# Fitting an antibody to a mixed-charge surface

The site on this target, an SD-repeat containing protein B domain-containing protein, crowds aspartates and glutamates together with arginines and a lysine. An antibody that covers these charges has to compensate for the water it strips from them without bringing like charges together.

Target sequence: MRAHLMALAALALAISPALSAGRKGTRFWNLTGAELNQVRLAPAGTTQWGRNQCENDRDGTVDFDERLQVTDVQPGVYDVQVRDVSGRTCLAHNVTVKEGEVFAVHERDLTNCSK

Starting antibody Fv: VH: EVQLVQSGAEVKKPGSSVKVSCKASGYTFNGKYMHWVRQAPGQGLEWIGEIRIKNGKPNYNQKFKDRATLTVDKSTSTAYMELSSLRSEDTAVYYCARNDLRDYSSGAMSIWGQGTLVTVSS VL: DIQMTQSPSSVSASVGDRVTITCKASQGVSFYLAWYQQKPGKSPKLLIYAGDYLASGVPSRFSDSGSGTDFTLTISSLQPEDFATYFCQQFKSSTITFGGGTKVEIK

Residues are numbered sequentially along each chain. All structures and binding outcomes were computed, not measured.

## Trial 1: Heavy-chain arginine 52 to tyrosine, light-chain phenylalanine 31 to serine

In the starting design, the first running best, Arg52 in CDR-H2 formed a salt bridge with target Glu35, and Phe31 in CDR-L1 lay against target Gly25 and Gln69. The variant was predicted to bind worse. It could not be placed reliably, so lost charge pairing and lost aromatic packing were only possible causes.

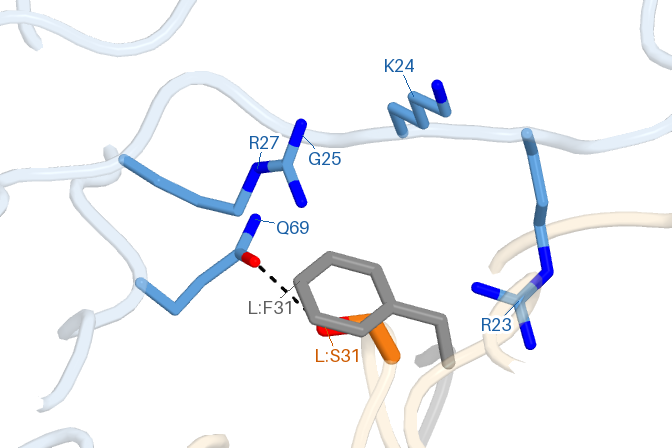
Light-chain phenylalanine 31 to serine near target Gly25 and Gln69, with the old side chain gray, the new one orange and target residues blue. The close-ups each come from a single predicted structure, whose polar contacts are dashed; the text follows the consensus of the predictions, so the two can differ.

## Trial 2: Heavy-chain arginine 52 to asparagine and serine 106 to glutamine

Arg52 paired with target Glu35, while Ser106 in CDR-H3 grazed target Arg58. Predicted binding after these mutations was reduced. No dependable structure emerged, although a short, neutral asparagine could not have preserved the salt bridge.

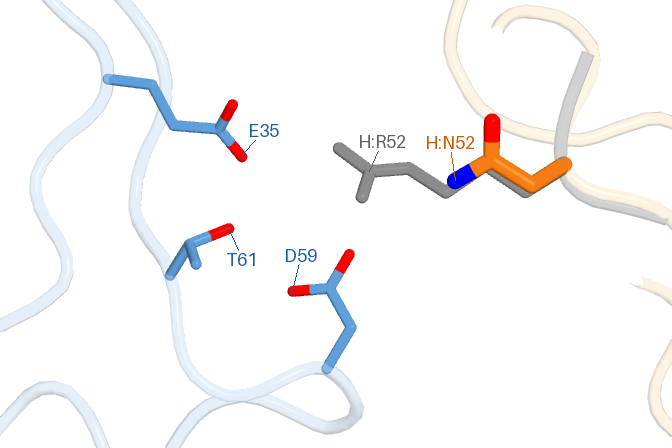
Heavy-chain arginine 52 to asparagine, overlaid on the earlier pose near target Glu35.

## Trial 3: Heavy-chain arginine 102 to glycine, light-chain isoleucine 96 to valine

Arg102 in CDR-H3 paired with target Asp65 and bonded backbone to backbone with target Arg67. Ile96 in CDR-L3 rested on target Arg58. Relative to the running best, the variant was expected to bind worse.

Glycine kept a backbone bond to Arg67, but valine and light-chain Ser94 lost their holds on Arg58. A new salt bridge from heavy-chain Asp103 to target Arg27 apparently could not repay the losses.

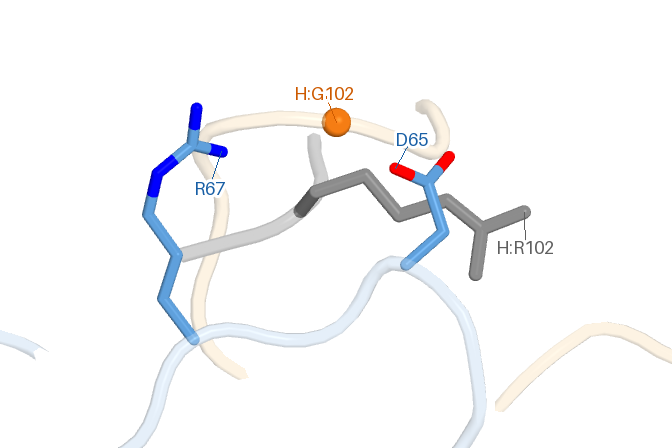
Heavy-chain arginine 102 to glycine near target Asp65 and Arg67, with the old binder overlaid on the new pose.

## Trial 4: Heavy-chain lysine 32 to glycine and arginine 52 to glutamate

Lys32 in CDR-H1 bridged to target Asp59 and Glu66, and Arg52 to target Glu35. Modelled binding deteriorated sharply. The pose was uncertain, but removing two positive charges and adding a negative one plausibly suited this acidic patch badly.

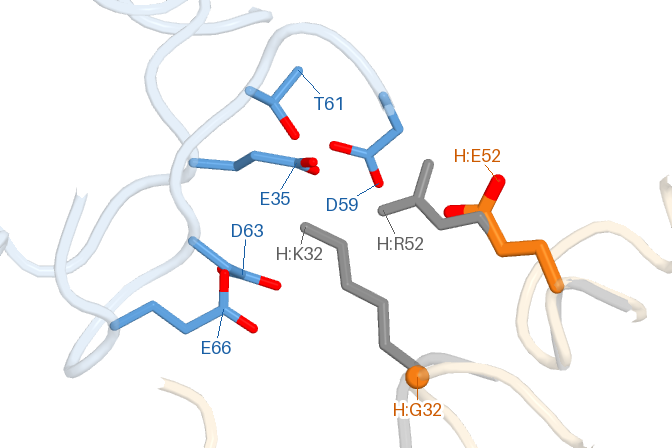
Heavy-chain lysine 32 to glycine and arginine 52 to glutamate, overlaid on the earlier pose near target Glu35, Asp59 and Glu66.

## Trial 5: Light-chain phenylalanine 31 to histidine and tyrosine 53 to alanine

Phe31 touched target Gly25 and Gln69, while Tyr53 in CDR-L2 packed against and hydrogen-bonded to target Arg27. This variant was predicted to bind about the same and was not kept. Histidine contacted target Lys24 and hydrogen-bonded to Gln69, perhaps compensating for an alanine that only brushed Lys24.

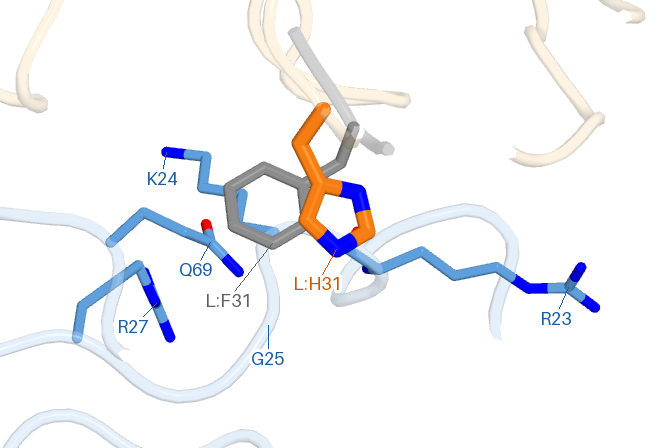
Light-chain phenylalanine 31 to histidine near target Lys24 and Gln69.

## Trial 6: Heavy-chain arginine 52 to leucine, light-chain tyrosine 32 to isoleucine

Arg52 paired with target Glu35. Tyr32 in CDR-L1 hydrogen-bonded to the target's Asn56 backbone and leaned on its Gln69. After these mutations, computed binding fell. No trustworthy pose showed why, though neither aliphatic side chain could have reproduced the polar contacts.

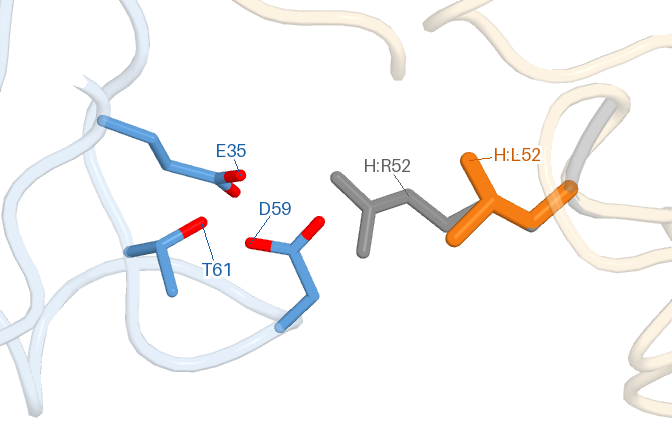
Heavy-chain arginine 52 to leucine, overlaid on the earlier pose near target Glu35.

## Trial 7: Heavy-chain tyrosine 33 to leucine, light-chain aspartate 52 to glycine

Tyr33 in CDR-H1 touched and hydrogen-bonded to target Asp59, and Asp52 in CDR-L2 lay against target Lys24. Compared with the running best, this variant was predicted to bind better, and it took over.

Leucine packed against target Arg58 and Asp59, while glycine made little contact. Heavy-chain Ser106 gained hydrogen bonds to target Asp57 and the Asp59 backbone, suggesting a closer fit to that loop. The heavy-chain Arg52 salt bridge disappeared, so it was apparently dispensable here.

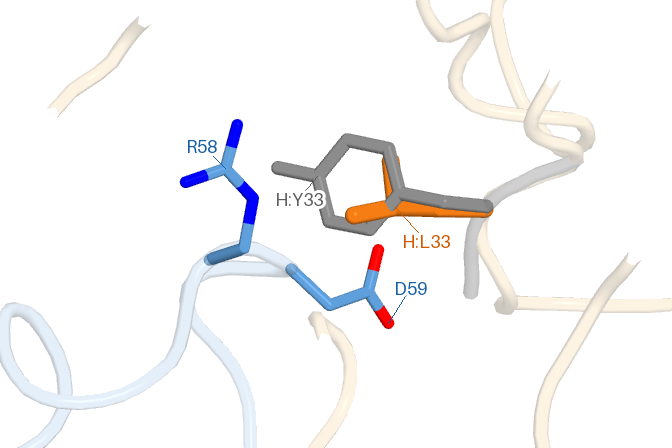
Heavy-chain tyrosine 33 to leucine near target Arg58 and Asp59, with the old binder overlaid on the new pose.

## Trial 8: Light-chain tyrosine 53 to phenylalanine and phenylalanine 91 to isoleucine

Tyr53 lay across target Lys24 and Arg27, hydrogen-bonding to the latter. The backbone of Phe91 in CDR-L3 bonded to target Arg58. Modelled binding held steady, and the running best stayed. The packing and backbone bond survived, suggesting that the tyrosine hydroxyl added little.

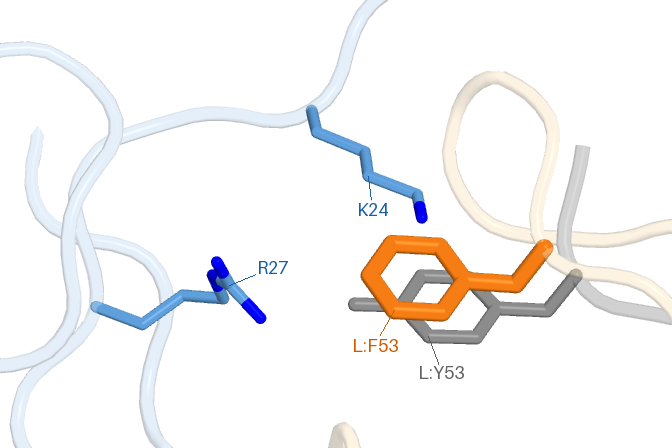
Light-chain tyrosine 53 to phenylalanine near target Lys24 and Arg27.

## Trial 9: Heavy-chain leucine 33 to phenylalanine and aspartate 103 to glycine

Leu33 covered target Arg58 and Asp59, and Asp103 in CDR-H3 paired with target Arg67. The variant was predicted to bind worse. Phenylalanine touched only Asp59. Glycine bonded to the Arg67 backbone, but the salt bridge and heavy-chain Arg102's backbone bond vanished. These losses probably outweighed heavy-chain Arg52's new bridges to target Glu35 and Asp63.

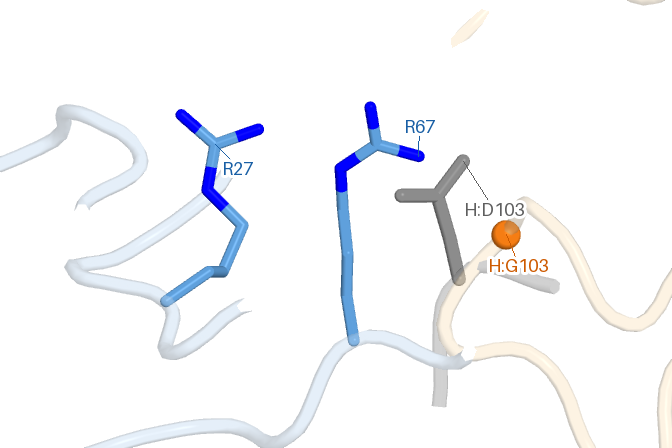
Heavy-chain aspartate 103 to glycine near target Arg27 and Arg67.

## Trial 10: Light-chain glycine 51 to tryptophan and tyrosine 53 to glutamate

In CDR-L2, Gly51 skimmed target Arg23 and Lys24, while Tyr53 engaged target Lys24 and Arg27. Computed binding afterward was essentially unchanged, and neither mutation was kept.

Tryptophan packed against target Arg23 and Gly25 and hydrogen-bonded to target Gln69, and glutamate paired with Lys24. Losing tyrosine's contacts and heavy-chain Asp103's bridge to target Arg67 may have cancelled those gains.

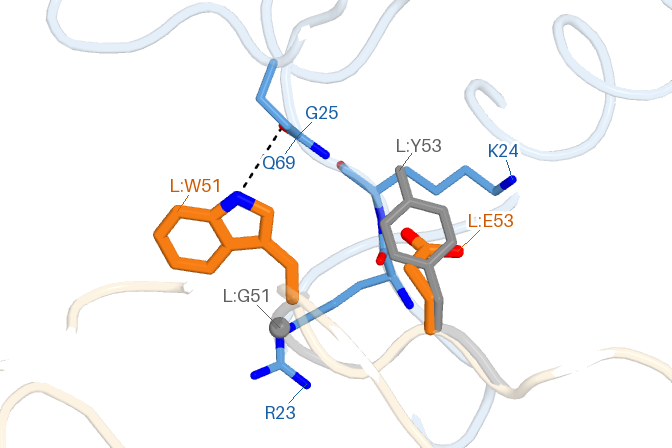
Light-chain glycine 51 to tryptophan and tyrosine 53 to glutamate near target Arg23, Lys24 and Gln69, with the old binder overlaid on the new pose.

## Trial 11: Heavy-chain leucine 33 to tyrosine, light-chain phenylalanine 91 to serine

Leu33's side chain and Phe91's backbone both contacted target Arg58. Against the running best, the variant was expected to bind worse. Tyrosine recovered its hydrogen bond to target Asp59, but serine hardly reached Arg58. A looser hold on that arginine was a likely cause.

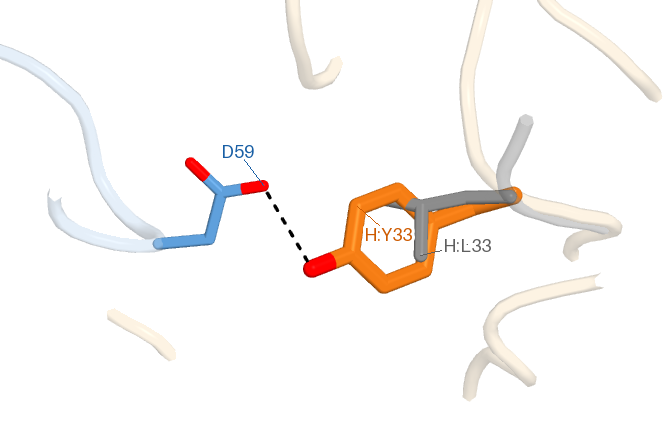
Heavy-chain leucine 33 to tyrosine near target Asp59, with the old binder overlaid on the new pose.

## Trial 12: Heavy-chain glycine 31 to alanine and tyrosine 104 to lysine

Gly31 in CDR-H1 grazed target Asp59. Tyr104 in CDR-H3 packed against the target's Asp57, Leu68 and Gln69 and bonded to its Asn56 and Arg67 backbones. Predicted binding improved greatly, making this the running best.

Lysine kept the Arg67 bond, formed salt bridges with target Asp59 and Glu66, and hydrogen-bonded to target Thr61 and Arg27. Alanine made only glancing contacts. A positive charge among acids was the likeliest explanation, although the mutations were not tested separately.

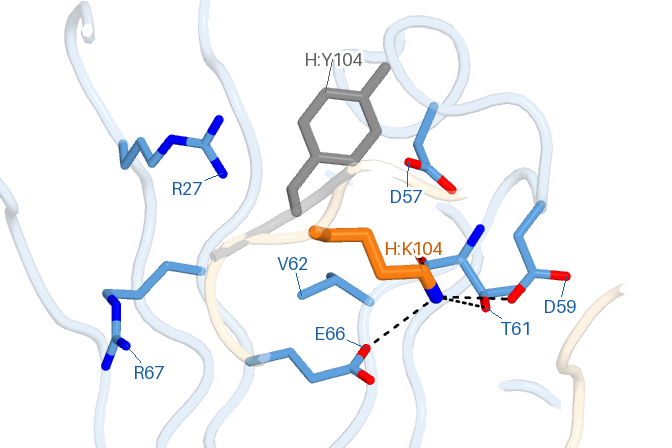
Heavy-chain tyrosine 104 to lysine among target Asp57, Asp59, Thr61 and Glu66.

## Trial 13: Light-chain phenylalanine 31 to histidine and phenylalanine 91 to arginine

Phe31 rested on target Gln69, and Phe91's backbone bonded to target Arg58. This variant was predicted to bind worse. Both contacts persisted, leaving no clear local explanation. Hydrogen bonds lost elsewhere, from heavy-chain Lys104 to target Thr61 and light-chain Gly51 to target Arg23, may have contributed.

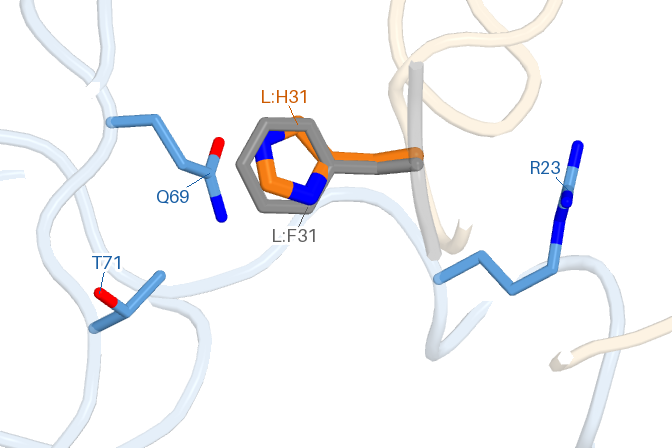
Light-chain phenylalanine 31 to histidine near target Gln69 and Thr71.

## Trial 14: Heavy-chain lysine 104 to tyrosine and serine 106 to glycine

Lys104 bridged target Asp59 and Glu66, while Ser106 hydrogen-bonded to target Asp57. Modelled binding after these mutations was reduced. Tyrosine scarcely met the target, and glycine offered only a backbone bond to Asp59. This supported the value of lysine's charge, though losing serine could also have mattered.

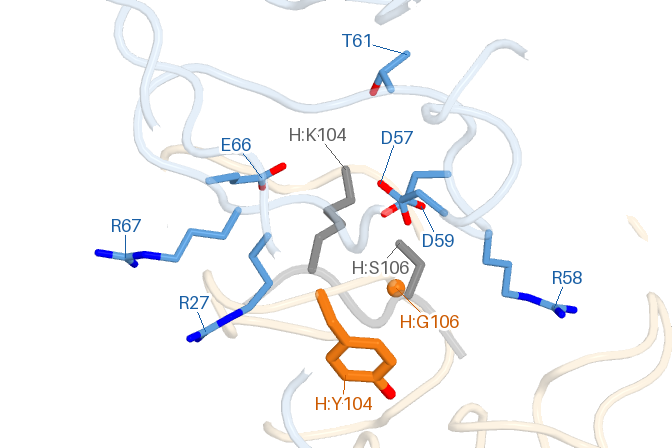
Heavy-chain lysine 104 to tyrosine and serine 106 to glycine near target Asp57, Asp59 and Glu66.

## Trial 15: Heavy-chain arginine 102 to glutamate, light-chain tyrosine 53 to glutamate

Arg102 held target Asp65 and Arg67, and Tyr53 covered target Lys24 and Arg27. Relative to the running best, predicted binding was far worse.

The pose shifted: Glu102 made little contact, Glu53 touched only Lys24, and heavy-chain Asp103 and Lys104 lost salt bridges. Since Glu53 had been tolerated in trial 10, repulsion between Glu102 and target Asp65 was the stronger suspect.

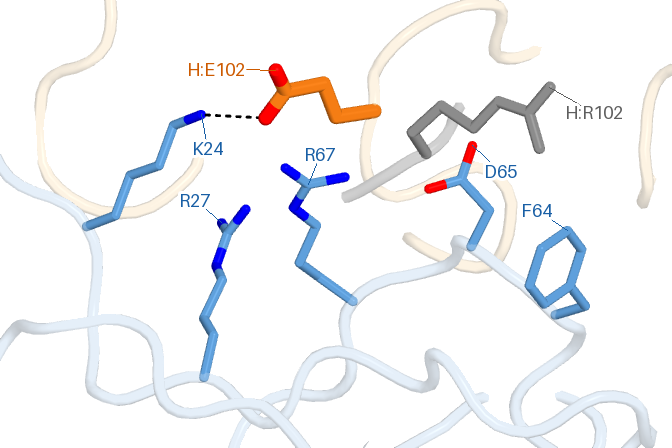
Heavy-chain arginine 102 to glutamate near target Asp65 and Arg67.

## Trial 16: Heavy-chain asparagine 59 to aspartate, light-chain leucine 33 to phenylalanine

Asn59 in CDR-H2 brushed target Arg58, while Leu33 in CDR-L1 had no consistent target contact. Computed binding improved, and both mutations were kept. Neither new residue steadily touched the target, so any effect was probably indirect. Heavy-chain Glu50 gained packing against target Arg58, as did heavy-chain Lys104 against target Thr61.

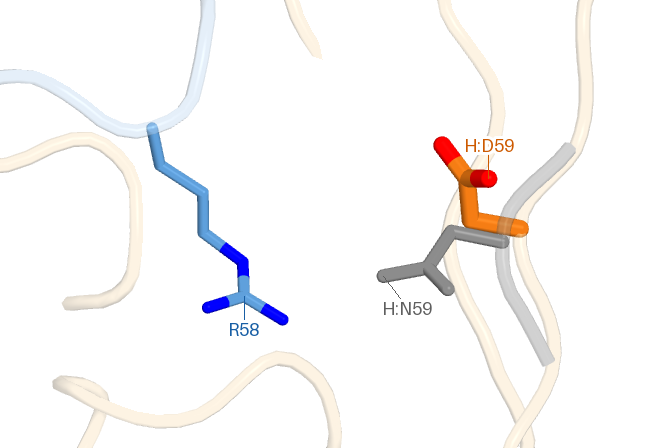
Heavy-chain asparagine 59 to aspartate near target Arg58.

## The resulting design and what the target wants

The overall best combined the mutations of trials 7, 12 and 16. It had a confidently modelled interface and was predicted to bind far better than the start.

Final antibody Fv: VH: EVQLVQSGAEVKKPGSSVKVSCKASGYTFNAKLMHWVRQAPGQGLEWIGEIRIKNGKPDYNQKFKDRATLTVDKSTSTAYMELSSLRSEDTAVYYCARNDLRDKSSGAMSIWGQGTLVTVSS VL: DIQMTQSPSSVSASVGDRVTITCKASQGVSFYFAWYQQKPGKSPKLLIYAGGYLASGVPSRFSDSGSGTDFTLTISSLQPEDFATYFCQQFKSSTITFGGGTKVEIK

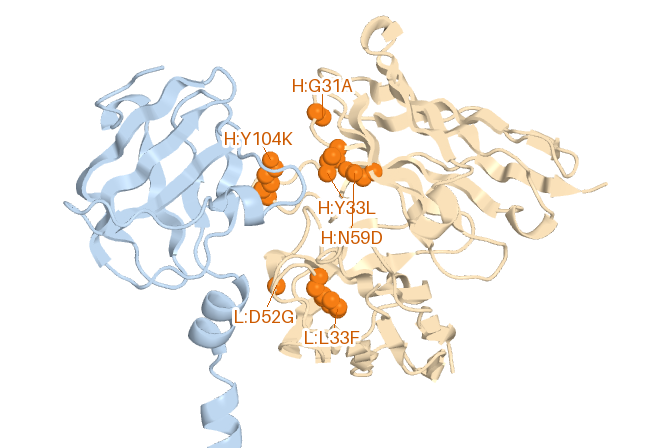
The final complex, with the target pale blue, the antibody pale orange and side chains that differ from the start as orange spheres.

The predictions favored a CDR-H3 that matched the target charge by charge: Arg102 against target Asp65, Asp103 against target Arg67, and Lys104 among target Asp57, Asp59 and Glu66, with Ser106 adding hydrogen bonds. Heavy-chain Lys32 and Lys54 supplied further positive charge near target Glu35.

They also favored enclosing target Arg58 with acidic heavy-chain Glu50, aliphatic heavy-chain Leu33 and light-chain Ile96, and the CDR-L3 backbone. Light-chain Tyr32 bonded to target Asn56 and framework Asp64 paired with target Arg23, while light-chain positions 31, 51 and 53 tolerated varied side chains in some combinations.

With the caution that every mutation came paired with another, the predictions argued against replacing heavy-chain Arg52, putting an aromatic ring at heavy-chain 33, or trimming CDR-H3 contacts to glycine. They argued most strongly against turning basic residues into acids where they faced the target's own acids.